# Fitting a minibinder to urease subunit beta

The starting design is a 65-residue helical minibinder that lays its second helix across urease subunit beta, with support from its first helix and the loop between them.

Target: MSNNNYIVPGEYRVAEGEIEINAGREKTTIRVSNTGDRPIQVGSHIHFVEVNKELLFDRAEGIGRRLNIPSGTAARFEPGEEMEVELTELGGNREVFGISDLTNGSVDNKELILQRAKELGYKGVE

Starting binder: GPYDFLLNFLKNPYVDEPYELKMYIIEFRYSIRELEQEGKPEYRKIIRRLKRNLRKAQRMLRRVQ

Along binder helix 2, Y19, K22, M23 and I26 cover a hydrophobic patch comprising target I46, V51 and I99. Binder E27 hydrogen-bonds to the backbone of target S44, H45 and I46, and binder E34 to target H45 and S71. Binder E17 and E20 pair with target R38, while binder F5 rests on target Q41, T73 and A74.

All structures and binding outcomes here come from computer prediction, and none is measured. Each candidate is compared with the reference, the best design so far. Target residues are always labelled as such, and all others are the binder's.

## The binder loop and the flanks of helix 2

The Y14E+Y19F+K22I mutant should bind far less avidly than the reference, which is the starting design. E14 gains a salt bridge to target R38, but E20 loses its own. F19 gives up target I99, I22 adds target G10, and the pose shifts, with no single replacement clearly responsible.

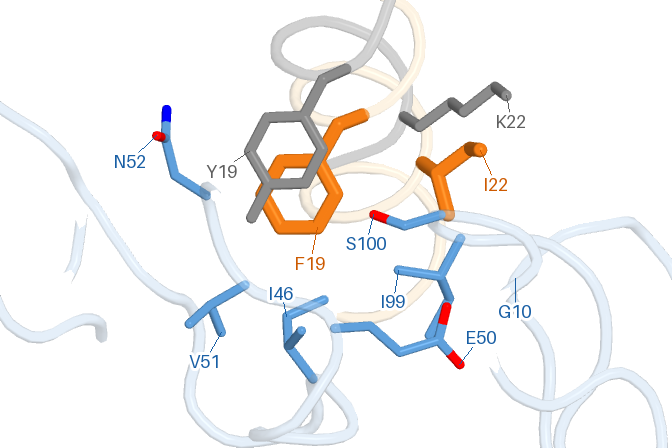
Y19F and K22I near target V51 and I99, with old side chains gray, new ones orange and target residues blue. Dashes in these pictures mark polar contacts in a single prediction; a bond that most other predictions lack is treated as absent in the text.

The N12H+E34L variant looks like a much worse binder in the model. In the loop, H12 gains a hydrogen bond to target Q41. Leucine cannot make E34's bonds to target H45 and S71, however, and meets target Y12 in a shifted pose.

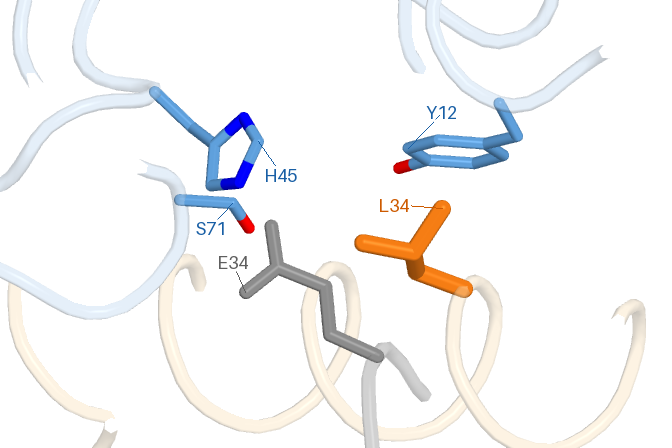
E34L with target Y12, H45 and S71.

The E17D form is predicted to grip less tightly. Aspartate keeps the charge but is one carbon shorter, apparently too short here for the salt bridge to target R38. E20 loses its bridge to that arginine too.

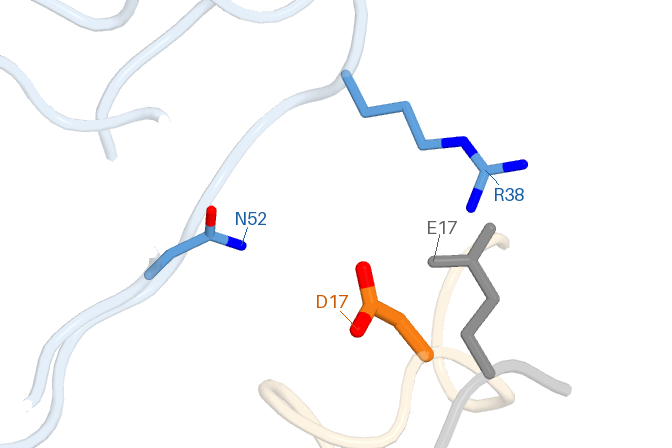
E17D with target R38 and N52.

The E17D+E34V mutant should bind far less avidly. Both salt bridges to target R38 go again, and V34 only grazes target S71 as the pose shifts. Since this drop exceeds that of E17D alone, E34's hydrogen bonds probably help hold the helix in place.

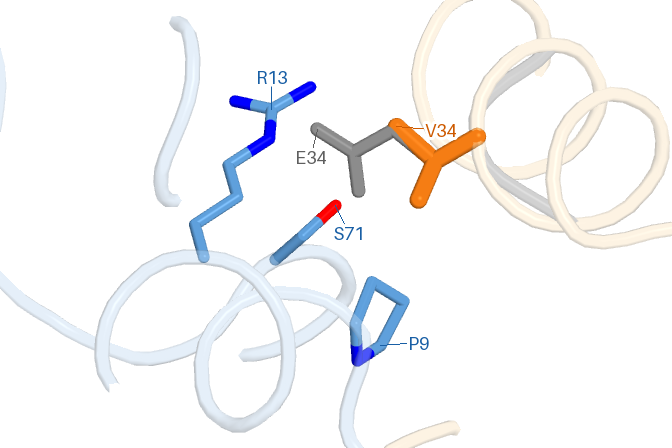
E34V with target P9, R13 and S71, the old binder overlaid on the new pose.

## Helix 2 along target Q41 to I46

The N12D+Y14S+I26F variant looks like a better binder in the model and becomes the reference. F26 keeps target I46 and I99 while reaching target H45 as well. The small S14 hydrogen-bonds to the backbone of target P39, and P13's backbone bonds to target R38. D12 remains marginal. Helix and loop both gain contacts, so the credit cannot be divided.

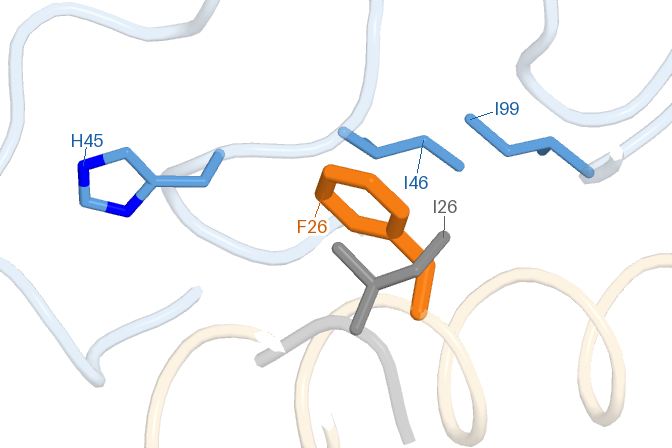
I26F with target H45, I46 and I99.

The Y3L+E20F+Y24Q form is expected to grip far less tightly, and the model cannot place it reliably. In the reference, Y3 lies against target G72, Y24 bonds to target Q41, and E20 bonds to target N52 and the backbone of target Q41. Phenylalanine cannot supply E20's bonds, which may be part of the problem.

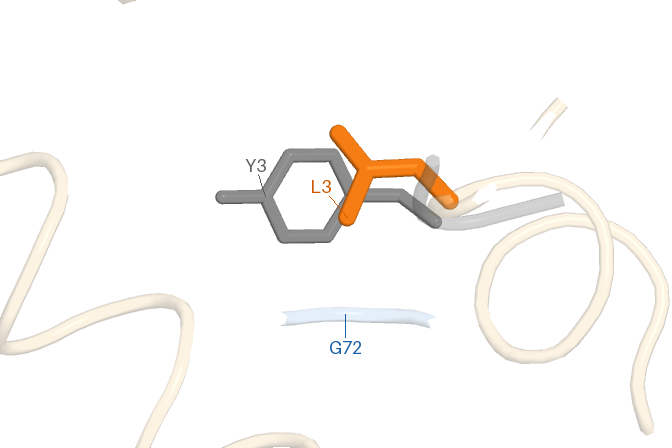
Y3L with target G72, the variant overlaid on the earlier pose.

The F26L+E27D mutant should bind far less avidly. L26 loses target H45, while D27 stays close but no longer bonds to the backbone of target S44, H45 and I46. Backbone NH groups suit a carboxylate, provided its side chain is long enough to reach them.

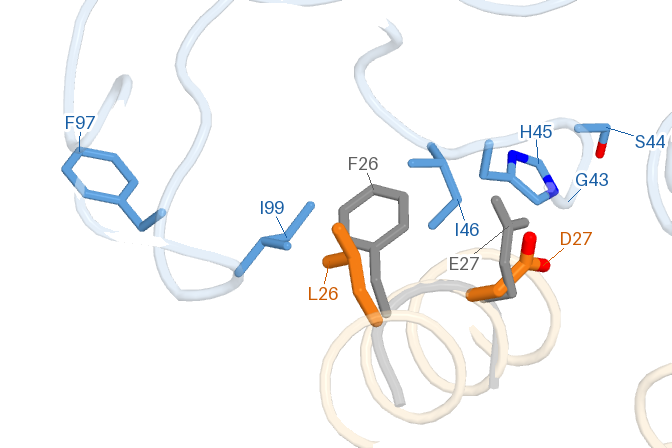
F26L and E27D with target G43 to I46, F97 and I99.

The D16M+E20R+E34R variant looks far worse in the prediction, with no dependable placement. It removes three acids that engage target R38, Q41, N52 and S71. It also adds positive charge facing a surface that carries target R38 and K53, so repulsion is plausible.

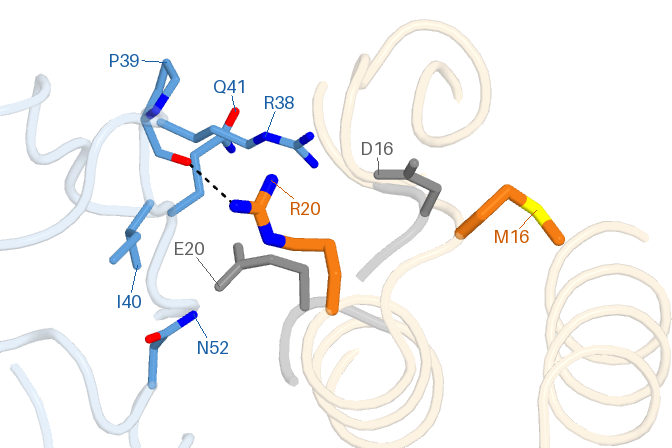
D16M and E20R with target R38 to Q41 and N52.

## The surfaces around target Q41, H45 and N52

The V15A+E20Q form is predicted to grip more tightly and is the new reference. Position 15 makes no lasting contact either way, and Q20 keeps E20's contacts with target I40, Q41 and N52. The contacts therefore don't explain the gain. With E20's salt bridge already gone, a neutral amide may be cheaper to bury, but V15A could also contribute.

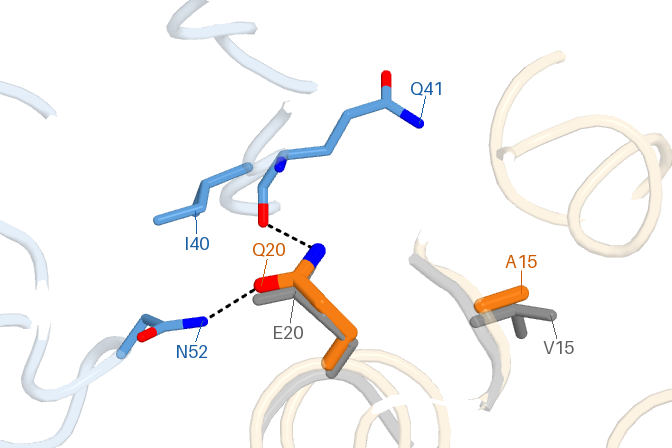
V15A and E20Q with target I40, Q41 and N52.

The F5Y+D12L+Y24F mutant should bind far less avidly. Y5 touches the same residues as F5, and L12 now leans on target Q41. F24 lacks the hydroxyl that bonded to target Q41, and Q20 loses target I40 and N52. A disrupted polar network is one possible cause.

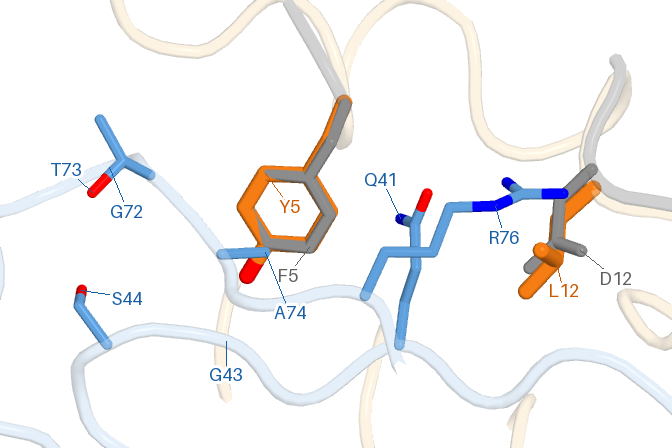
F5Y and D12L with target Q41, G43 and G72 to A74.

The F26M+E27W variant looks like a much worse binder, and its modelled position is uncertain. Methionine removes the ring beside target H45, while tryptophan puts a bulky group where a carboxylate met the target backbone.

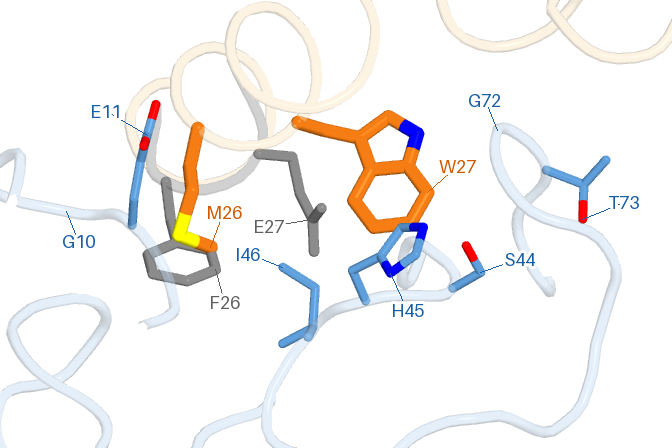
F26M and E27W with target S44 to I46, G72 and T73.

The Y19R form is expected to grip far less tightly. In the reference, Y19 nestles among target N52, K53 and Y122. Arginine keeps only target K53 and brings a like charge close to it, so lost packing and repulsion probably both count.

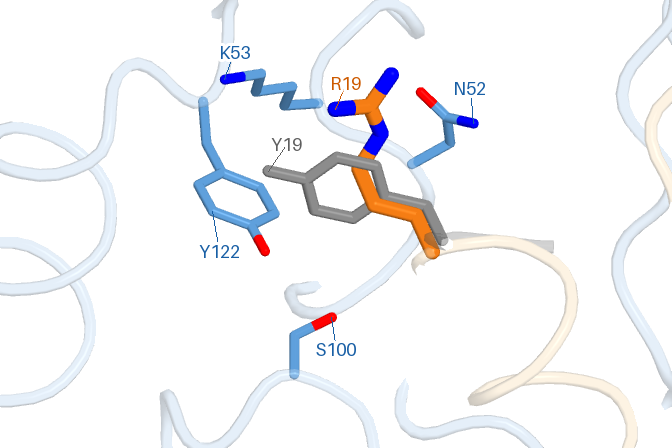
Y19R with target N52, K53, S100 and Y122.

## Polar contacts at target R38, H45 and N52

The P13L+D16S mutant should bind less avidly. P13 had touched target P39 and bonded through its backbone to target R38, with which D16 formed a salt bridge. Neither new residue holds a contact. Proline's rigidity may help present this loop.

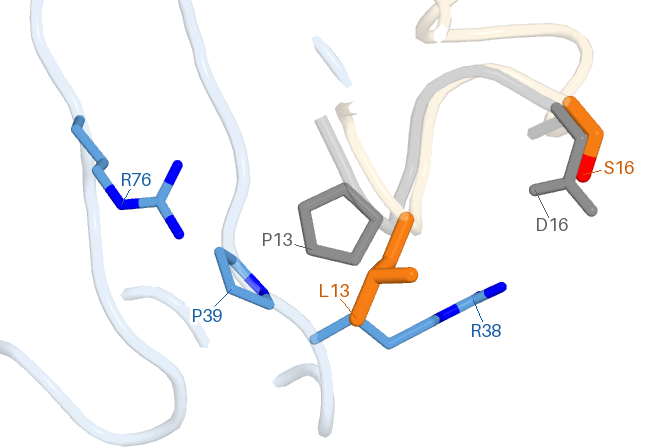
P13L and D16S with target R38, P39 and R76.

The E17K variant looks far worse in the model, which finds no reliable pose for it. E17 by now only brushes target R38 and N52, so little direct contact is at stake. A positive charge near the arginine is the likelier trouble.

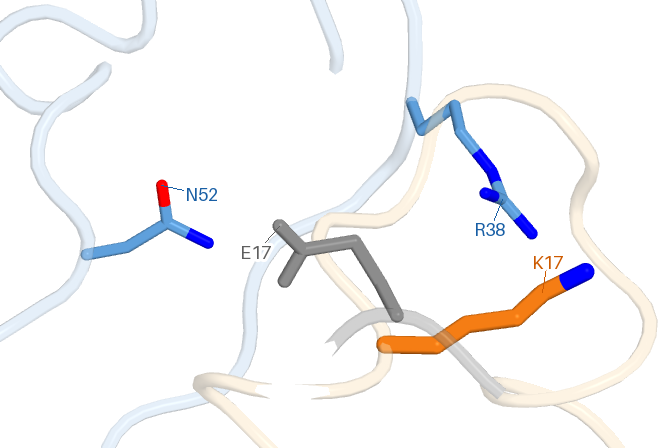
E17K with target R38 and N52, the variant overlaid on the earlier pose.

The E27S form is predicted to grip less tightly. Serine makes none of the bonds to the backbone of target S44, H45 and I46, and only skims target G43 and I46. This single replacement supports the value of glutamate's reach.

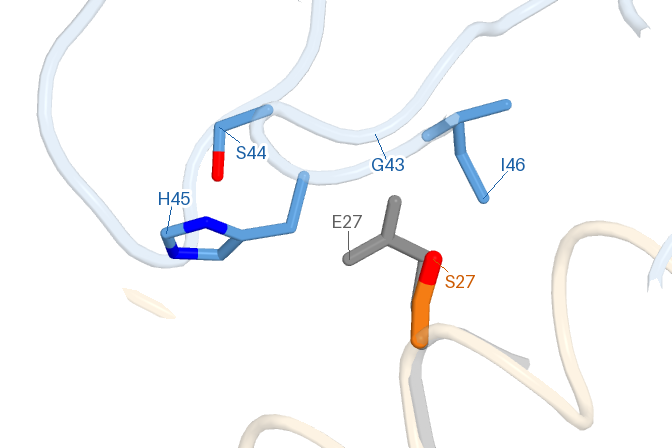
E27S with target G43 to I46.

The E17D mutant, tried on the current background, should bind more avidly, and it becomes the reference. D17 hydrogen-bonds to target N52, and S14 settles against target R38. In the starting design this replacement cost a salt bridge. Now D16 supplies that bridge, apparently leaving the shorter acid free to take a new partner.

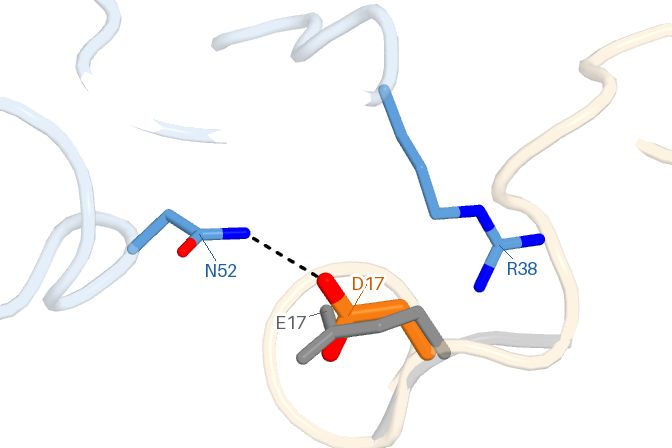
E17D with target R38 and N52.

## The patch around target I46

The Y3S+M23I+Y30M variant looks like a much worse binder in the model. S3 loses target G72, and M30 cannot repeat Y30's hydrogen bond to target H45. The branched I23 keeps target I46 but trades target Q41 and V42 for target V51. The pose shifts, and any of the three could contribute.

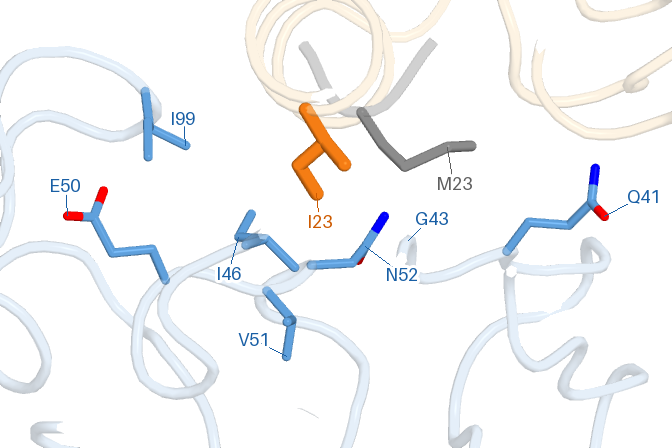
M23I with target Q41, G43, I46, V51 and I99.

The D12N+S14Y+F26I form, which restores three starting residues, is expected to grip far less tightly. I26 loses target H45, Y14 loses the bond to the backbone of target P39, and both P13 and D16 release target R38. The three replacements being undone seem to remain valuable as a set.

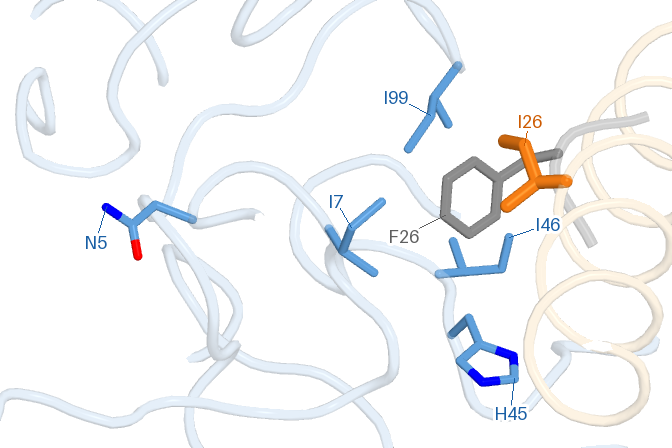
F26I with target H45, I46 and I99.

The F26L mutant should bind far less avidly. L26 still touches target H45, I46 and I99, so the contact partners don't explain the drop. A broad, flat ring probably fills this space better, which fits the poorer predictions for candidates carrying isoleucine or methionine here.

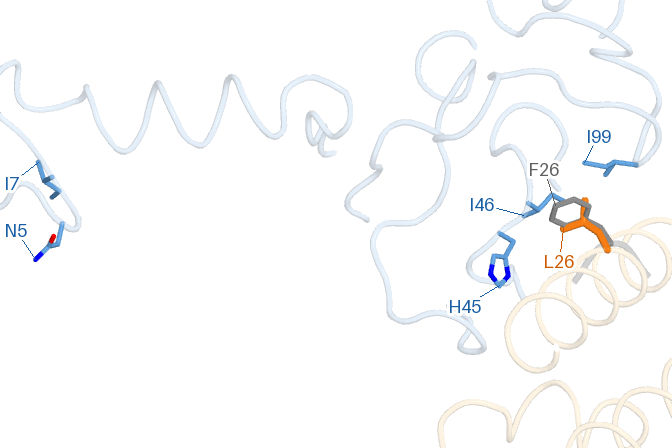
F26L with target H45, I46 and I99.

## What this target wants

The best design carries N12D+Y14S+V15A+E17D+E20Q+I26F. Its modelled interface is confident, and it is predicted to bind far better than the start.

Final binder: GPYDFLLNFLKDPSADDPYQLKMYIFEFRYSIRELEQEGKPEYRKIIRRLKRNLRKAQRMLRRVQ

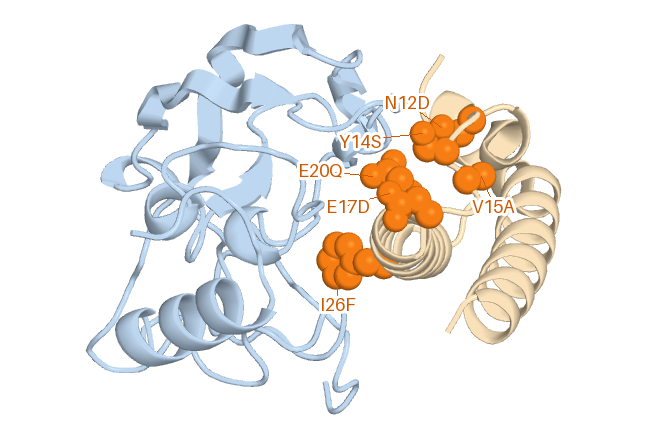
The final complex, with the target pale blue, the binder pale orange and side chains that differ from the start as orange spheres.

The predictions favor an aromatic ring at binder position 26 over target H45, I46 and I99, beside a glutamate at 27 that reaches the target backbone. They also favor tyrosine at 19 against target K53 and Y122, and an acid at 17, with aspartate preferred once D16 handles target R38. Single replacements support each of these.

The remaining preferences rest on combined replacements. The best predictions keep P13, S14 and D16 against target R38 and P39, with Y3 and F5 around target G72 and a flexible M23 over target V42 and I46. They also keep hydrogen-bonding side chains at Q20, Y24, Y30 and E34, facing target N52, Q41, H45 and S71 respectively.

The predictions argue against positive charge near target R38 or K53, a smaller side chain at 26 or 27, and hydrophobic replacements for those hydrogen-bonding residues.